Changing a nanobody against a bacterial SPOR domain protein

The surface this nanobody covers is made up of a loop rich in glycine and ring-shaped side chains, the strands beside it and the start of a helix. It belongs to a SPOR domain-containing protein from a Cytophagales bacterium.

Target sequence: MPTTTGYEYQRGGHPFELRTGHHVVVAVFATYEGAERYTARLNYNGYPAAKFGYLSVREQYYVYISYSADDVGQARTERDRVRRINRDQFSKAWVLSVVDRE

Starting nanobody: QVQLQESGGGLVQAGGSLRLTCALSERTSGINFLGWFRQPPGKEREFVASLDLRGGITHYTDSVKGRFTISRDNAENTLYLQMNSLKTEDTAVYYCAAIDNPSGSGDEVTVYWGQGTQVTVSS

The predicted pose of the binder on its target:
């Protein structure tokens, strides 16, 4: 299973669209409500910086606990850290990279 | 605070059409998107369509593309959802939403919801 997946596409239009850059993803949802609820639970349970966003090419919402605009290495380091310190919940954390196709 | 009121729901035969209306009762200052969501029976609320107020760009979930059209009457502060070629799977409570999301991600999102209007599509 790949631990880093990148998407390059023409972005725009969705109110919750993921920013360009690198996201340490911990869960994926088909619905806005599922993603929002899981993110809120993370915010309350030790991960106040958790956020979510929409990837239009997959029509799915990705919940992430860390974001790096320019440094995929920093994202990979953080992925490895959370996999280690919270194996029960984040053993399958991975890096999602988003690039805007002009 | 913006208030939203949906209308136009009802019972319709499969293959039919229905137009939903959402009246926004106050100014939309600070609102970046208007949208429609729906909650099918026994399921979570899901995205249907959105309109980006800055550039007019629309986005639709794949299951409604080509059948549903989101539009806005700027003068009347009203949002519409034209629903054509309705299917029984479109049965849901439909919600209008005003969304303050200047970053384009889930970072600092505030969603103002309407009360919902029932759409029932019979076979």
């Amino acid at each position: 299973m790949p631990t880093t997946t990148g998407y390059e596409y023409q972005r725009g239009g969705h109110p919750f669209e993921l920013r360009t850059g690198h996201h340490v993803v911990v869960a994926v949802f088909a619905t806005y409500e599922g993603a929002e609820r899981y993110t809120a639970r993370l915010n309350y349970n030790g991960y106040p910086a958790a956020k979510f966003g929409y990837l239009s090419v997959r029509e799915q919402y990705y919940v992430y606990i860390s974001y790096s605009a320019d440094d995929v290495g920093q994202a990979r380091t953080e992925r490895d850290r959370v996999r280690r310190i919270n194996r029960d919940q984040f053993s399958k954390a991975w890096v999602l990279s988003v690039v805007d196709r002009e | 605070q913006v208030q939203l009121q949906e209308s136009g729901g009802g019972l319709v035969q499969a293959g039919g059409s229905l137009r939903l209306t959402c009246a926004l009762s106050e100014r939309t200052s600070g609102i970046n998107f208007l949208g429609w969501f729906r909650q099918p029976p026994g399921k979570e609320r899901e995205f249907v369509a959105s309109l980006d107020l800055r550039g007019g760009i629309t986005h639709y979930t794949d299951s409604v593309k080509g059948r549903f059209t989101i539009s806005r009457d700027n003068a009347e502060n009203t949002l519409y959802l034209q629903m054509n070629s309705l299917k029984t799977e479109d049965t849901a409570v439909y919600y209008c939403a005003a969304i303050d999301n200047p970053s384009g991600s889930g970072d600092e999102v505030t969603v103002y919801w309407g009360q919902g209007t029932q759409v029932t599509v019979s076979s």

Numbering runs sequentially along each chain and follows no antibody scheme. All structures are computed, and every effect reported here rests on a model's assessment of the predicted interface, with nothing measured.

At the start, the nanobody's three CDR loops and part of its framework gather around target His14, Pro15 and Phe16, while other framework residues reach the helix at target Tyr32, Glu33 and Arg37. Each mutant is made from the best design so far, the incumbent, and compared with it. All changes are in the binder.

1. What do G104S and S105E do in CDR3, where Gly104 grazes target Glu17 and Ser105 rests against target Arg19? Predicted affinity is essentially unchanged, and the starting design remains the incumbent. Both new side chains only brush Arg19. The glutamate forms no salt bridge with it, which may be why the complementary charge brings no gain.

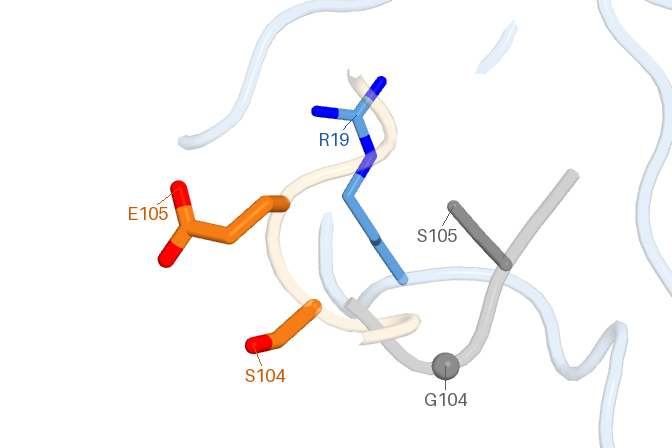
G104S and S105E near target Arg19, with old side chains in gray, new ones in orange and target residues in blue. The close-ups each come from a single predicted structure, whose polar contacts are dashed; only those that persist from model to model count as bonds in the text.

2. What about S105K and G106D, given that Ser105 meets target Arg19 and Gly106 lightly touches target Phe16 and Phe52? The pair is predicted to impair binding and is dropped. The model cannot place this mutant with confidence. Lysine could repel the arginine, and aspartate may be ill suited to the two aromatic rings.

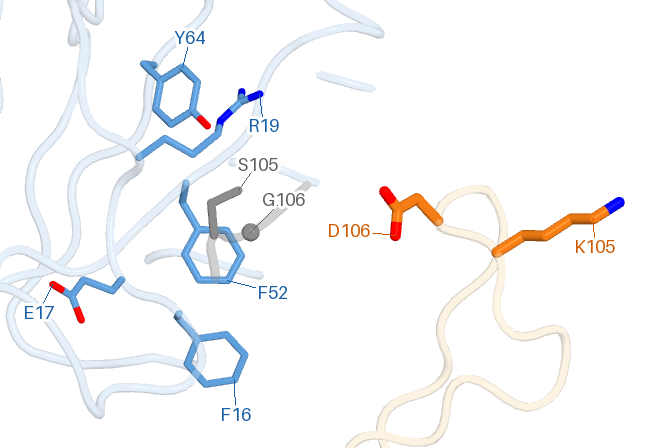
S105K and G106D laid onto the earlier pose, near target Phe16, Arg19 and Phe52.

3. How do F33I, N101K, G104Y and S105G fare together? Phe33 in CDR1 lies against target His14 and Pro15, Asn101 in CDR3 hydrogen-bonds to the Pro15 backbone, and Gly104 and Ser105 sit by target Glu17 and Arg19. The modelled interaction gets weaker, so the incumbent stays. No reliable pose emerges. Losing the ring or the amide at the target loop could be responsible, but the changes cannot be separated.

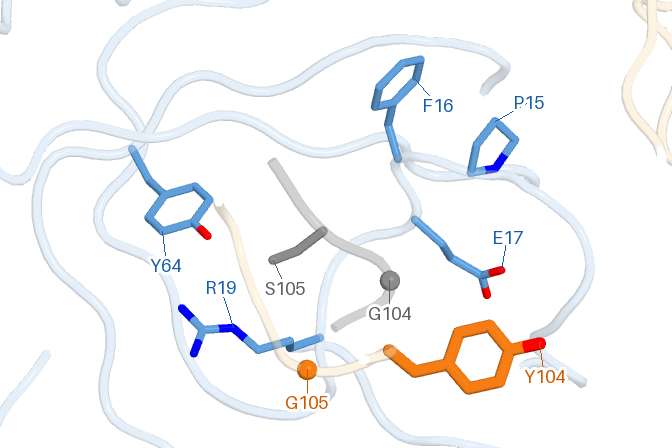
G104Y and S105G laid onto the earlier pose, near target Phe16, Glu17 and Arg19.

4. What follows from F33Y, H59R, D107N and V109I? Phe33 and CDR2's His59 both contact target His14. In CDR3, Asp107 touches target Lys51 and forms a salt bridge with target Arg19, while Val109 meets target Phe16. Predicted affinity decreases, and the mutant is set aside. Its placement is uncertain, though the larger side chains might crowd the target loop.

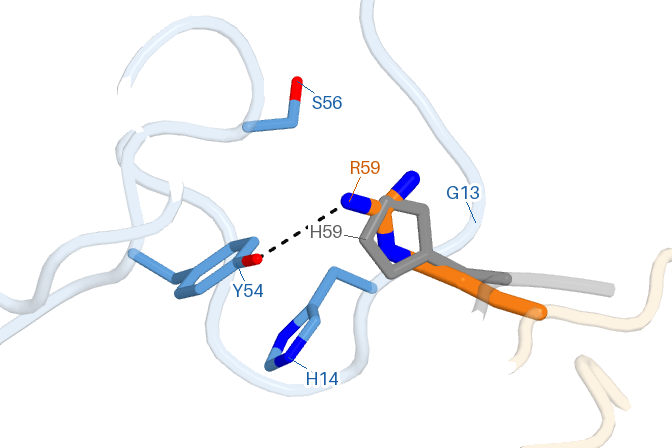
H59R beside target Gly13, His14, Tyr54 and Ser56.

5. Where do S50P, S103N and D107S lead? Ser50 in CDR2 touches target Pro15 and hydrogen-bonds to the backbone of target Gly13, Ser103 has no lasting contact, and Asp107 pairs with target Arg19. They are predicted to impair binding and are not kept. The pose is too doubtful to read, but proline cannot donate serine's hydrogen bond and may also distort the binder's backbone.

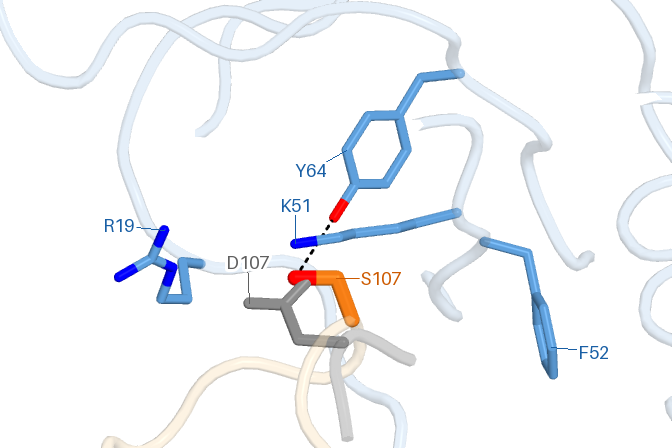
D107S near target Arg19, Lys51 and Phe52.

6. What is the effect of I57L and I99V, when Ile57 in CDR2 skims target Gly13 and Ile99 in CDR3 presses on target Pro15 and Phe16? The modelled interaction gets weaker, leaving the incumbent in place. The model settles on no clear arrangement. Valine is a carbon smaller than isoleucine and may cover the two rings less well.

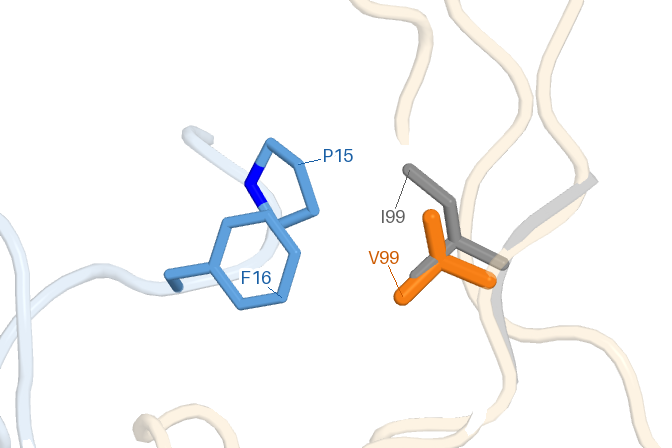
I99V next to target Pro15 and Phe16.

7. What happens with D107S and V111I in CDR3, where Asp107 contacts target Arg19 and Lys51 and Val111 touches target Phe16? Predicted affinity increases, and this mutant becomes the incumbent. Ser107 gives up the salt bridge, stays against Lys51 and hydrogen-bonds to the backbone of target Phe52. Ile111 reaches both Phe16 and target Tyr32, which the binder's Trp113 no longer touches. Either gain could account for the result. Since D107S also appears in mutant 5, its companions there look the likelier cause of that decline.

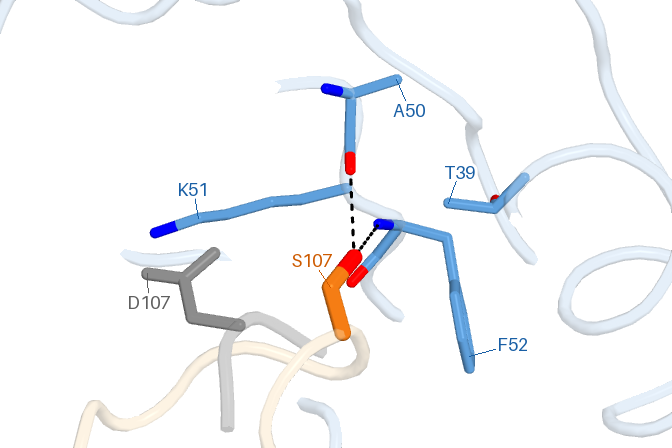
D107S near target Lys51 and Phe52, with the old binder laid onto the new pose.

8. How about D100N and E108S in CDR3, where Asp100 has no stable contact and Glu108 forms a salt bridge with target Lys51? Predicted binding holds level, and the incumbent is retained. Neither new residue engages the target steadily. The salt bridge seems to add little, perhaps because water competes for the charges.

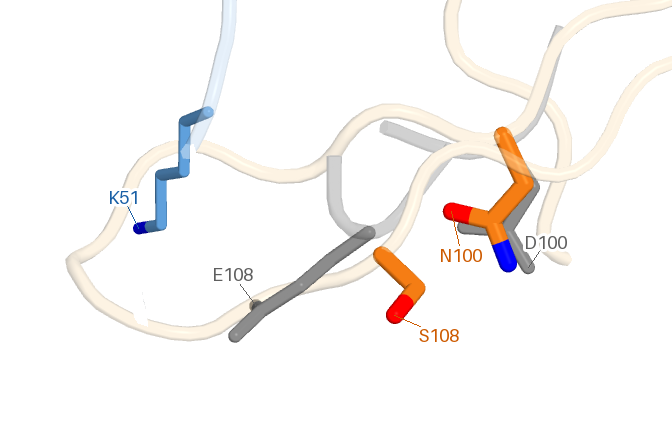
D100N and E108S, with target Lys51.

9. What comes of D52S, H59F and I99L? Asp52 in CDR2 just reaches target Gly13, His59 lies against target Gly13, His14 and Tyr54, and Ile99 rests on target Pro15. The combination is predicted to impair binding and is discarded. Ser52 makes no steady contact, and Leu99 adds target Phe16, but Phe59 keeps only His14. The binder's Ser50 and Ile57 also let go of Gly13, so a looser hold on that part of the loop is a plausible cause.

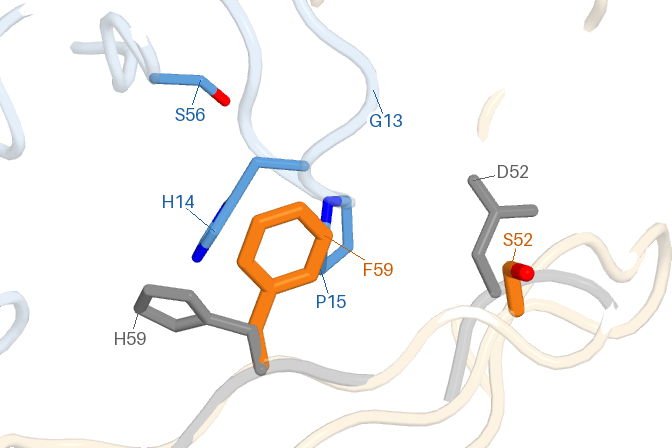
D52S and H59F near target Gly13, His14 and Pro15, with the old binder laid onto the new pose.

10. What do G55K, I99F and D100N bring, when Ile99 touches target Pro15 and neither Gly55 in CDR2 nor Asp100 has a regular partner? The modelled interaction stays about the same, as does the incumbent. Lys55 and Asn100 remain unengaged. Phe99 covers both Pro15 and target Phe16, while the binder's Ser50 stops touching Pro15, so gain and loss may cancel.

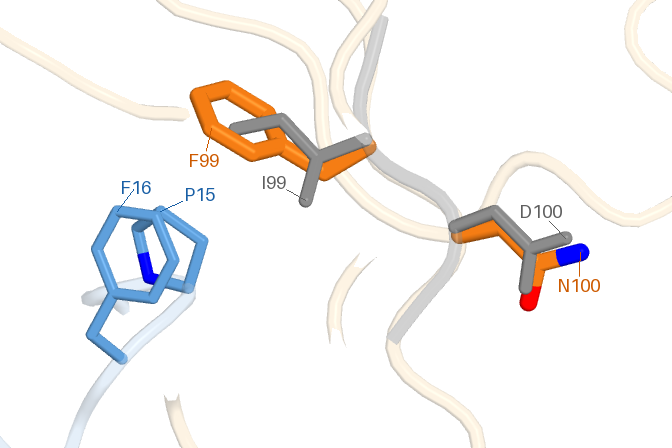
I99F and D100N, with target Pro15 and Phe16.

11. How does the set G55K, I57L, T58I and D100N compare? In CDR2, Ile57 lies on target Gly12 and Gly13 and Thr58 grazes Gly13, while Gly55 and Asp100 make no steady contact. The set is predicted to improve binding, and all four changes pass into the new incumbent. Leu57 rests on Gly12, Ile58 brushes both glycines, and framework Glu44 packs against target Thr31. Lys55 and Asn100 again have no partner and were also in the neutral mutant 10. That points tentatively to positions 57 and 58, though their contacts offer no clear explanation.

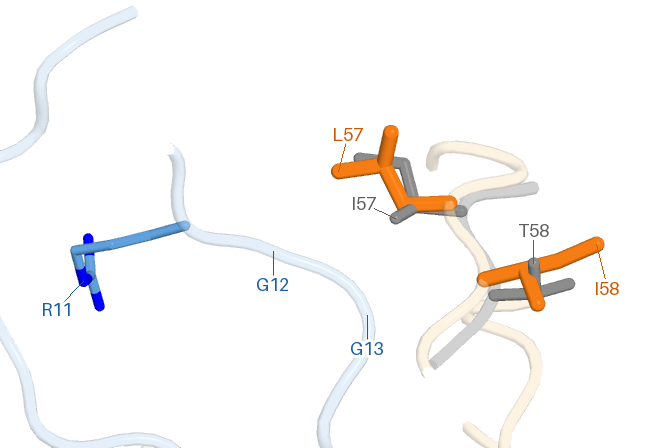
I57L and T58I beside target Arg11, Gly12 and Gly13.

12. What results from F33I, I99T and S107P? Phe33 spans target Gly13, His14 and Pro15, Ile99 meets target Pro15 and Phe16, and Ser107 has no persistent contact in this incumbent. Predicted affinity decreases sharply, and none of the changes is kept. There is no dependable pose. Smaller side chains at 33 and 99 probably leave Pro15 poorly covered, and proline may constrain CDR3.

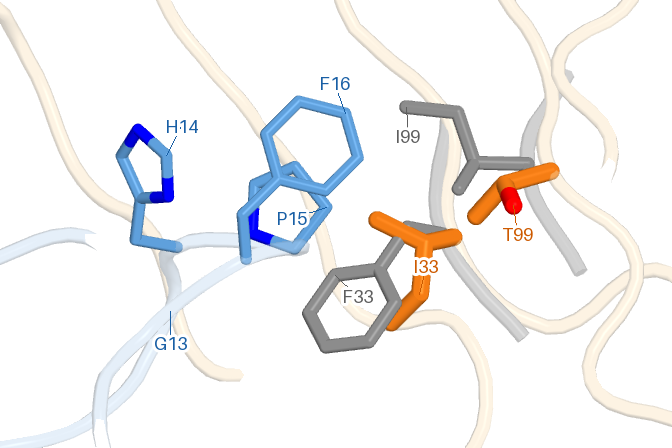
F33I and I99T laid onto the earlier pose, near target His14, Pro15 and Phe16.

13. What about F33M and H59L, at two positions that both touch target Gly13 and His14? The modelled interaction gets much weaker, so the incumbent stands. The model is unsure where this mutant sits. Both replacements are hydrophobic but lack a flat ring, suggesting that shape matters at one or both positions.

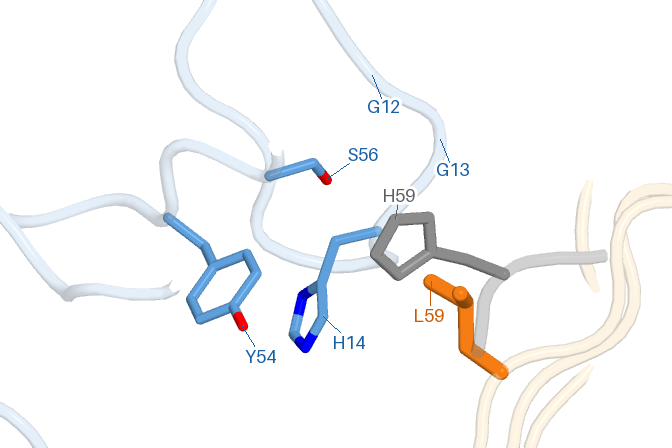
H59L among target Gly12, Gly13, His14 and Tyr54.

14. How do H59L, S103L and S105A turn out, with His59 against target Gly13 and His14, Ser103 skimming target Arg19 and Ser105 unengaged? They are predicted to impair binding severely and are dropped. Leu59 touches only His14, while Leu103 and Ala105 graze target Arg11 and Arg19 respectively. The binder's Leu57 shifts from target Gly12 to Gly13, and Ser50 loses its hydrogen bond to Gly13. The echo of mutant 9 suggests that His59 helps seat CDR2 on the loop.

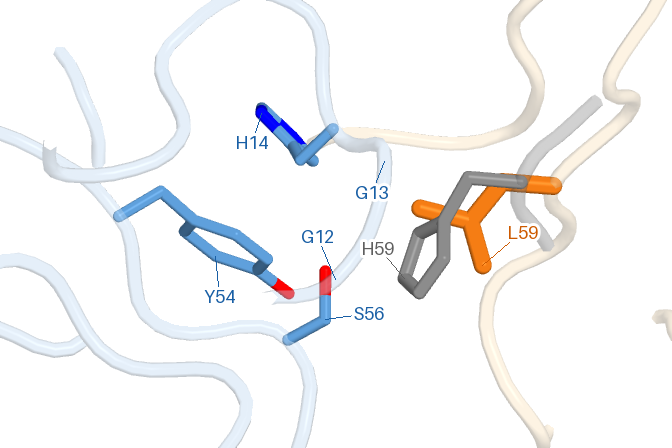
H59L next to target Gly13, His14, Tyr54 and Ser56.

15. What is the outcome of H59Y, S105Y and G106F? His59 contacts target Gly13 and His14, Ser105 has no steady partner, and Gly106 lightly touches target Lys51 and Phe52. Predicted affinity decreases, and the incumbent carries on. Tyr59 keeps histidine's contacts, reaches target Ser56 and hydrogen-bonds to target Tyr54. Tyr105 bonds to target Arg19 and leans on Lys51, and Phe106 lies against target Phe16, Phe52 and Gly53. These added contacts do not explain the decline, although fitting so much bulk may carry a cost.

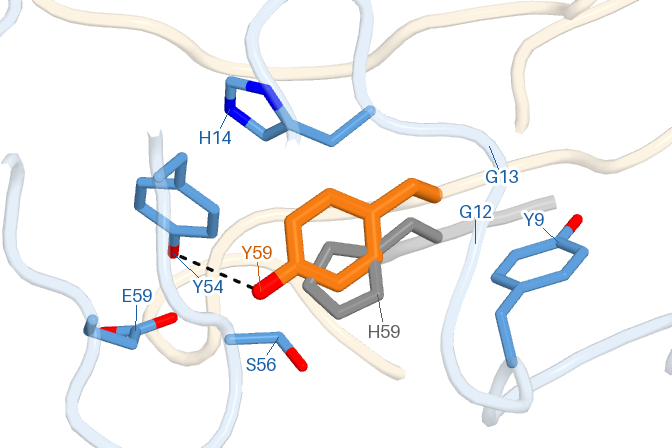
H59Y near target Gly13, His14, Tyr54 and Ser56.

16. What do L51M, I99F and S103G do, where Leu51 in CDR2 grazes target Gly13, Ile99 rests on target Pro15 and Phe16, and Ser103 brushes target Arg19? The modelled interaction gets stronger, making this the incumbent. Met51 and Phe99 keep their predecessors' partners, and Gly103 has none. The binder's Ser107 regains target Lys51 and its hydrogen bond to the backbone of target Phe52, perhaps because glycine lets CDR3 settle. Phenylalanine should suit the two target rings, but it brought no net gain in mutant 10 and cannot take sole credit.

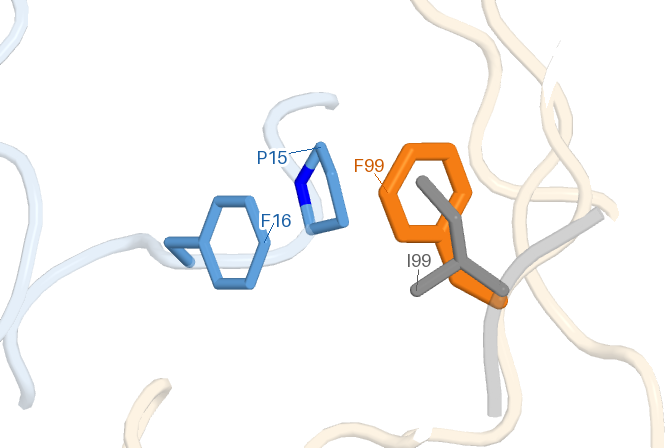
I99F against target Pro15 and Phe16.

17. What happens with N101G and G106A, when Asn101 hydrogen-bonds to the backbone of target Pro15 and Gly106 skims target Phe16 and Phe52? Predicted affinity decreases steeply, and the incumbent is kept. Gly101 makes no lasting contact. Ala106 packs against both phenylalanines and forms a backbone-to-backbone hydrogen bond with Phe52, but the binder's Ser107 loses its packing and a hydrogen bond there. The missing asparagine anchor, a shifted CDR3 or both may be responsible.

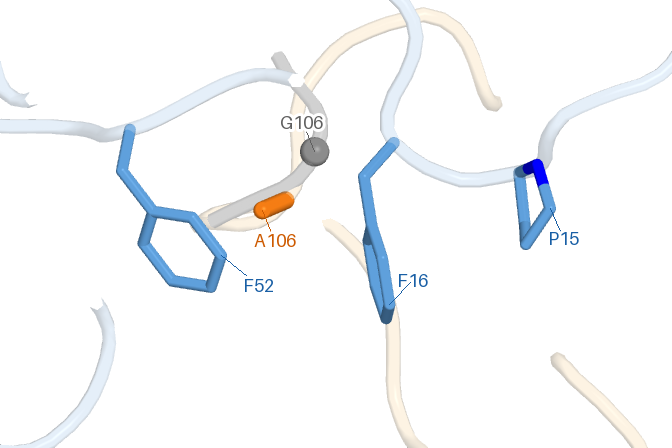
G106A near target Pro15, Phe16 and Phe52.

The best design overall is mutant 16, which carries L51M, G55K, I57L, T58I, I99F, D100N, S103G, D107S and V111I. Its predicted binding is far stronger than that of the starting nanobody, and its modelled interface is of moderate confidence.

Final nanobody: QVQLQESGGGLVQAGGSLRLTCALSERTSGINFLGWFRQPPGKEREFVASMDLRKGLIHYTDSVKGRFTISRDNAENTLYLQMNSLKTEDTAVYYCAAFNNPGGSGSEVTIYWGQGTQVTVSS

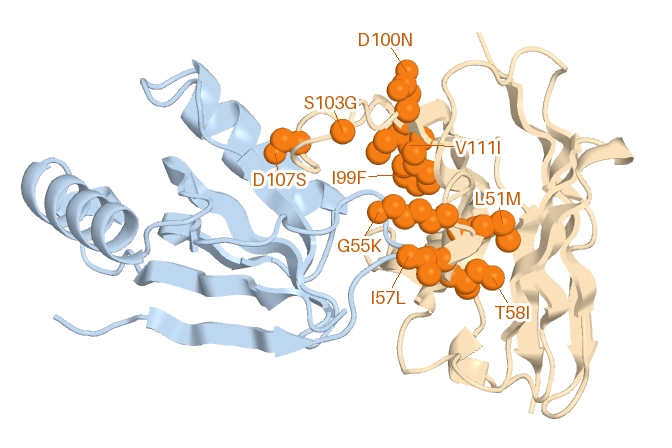
The final complex, with the target in pale blue, the binder in pale orange and the side chains that differ from the start as orange spheres.

What does this target want from a binder? The predictions favor close cover of its loop from Gly12 to Phe16. On the binder, that means the rings of Phe33, Phe47 and His59 against target His14, a large hydrophobic residue such as Phe99 over target Pro15 and Phe16, and aliphatic side chains at 109 and 111 against Phe16, with Ile111 also reaching target Tyr32. Small polar residues suit the target's backbone: Ser50 bonds to Gly13, Asn101 to Pro15 and Ser107 to Phe52. Framework Glu44 and Arg45, which are never varied, pair with Arg37 and Glu33 on the target helix, while salt bridges to target Arg19 and Lys51 appear dispensable.

The predictions disfavor replacing the binder's Phe33, Ser50, His59, Asn101 or Gly106, shrinking residue 99, and loading the tip of CDR3 with aromatic rings. Because every mutant combines changes, these preferences are inferred from patterns, and some rest on only one or two mutants.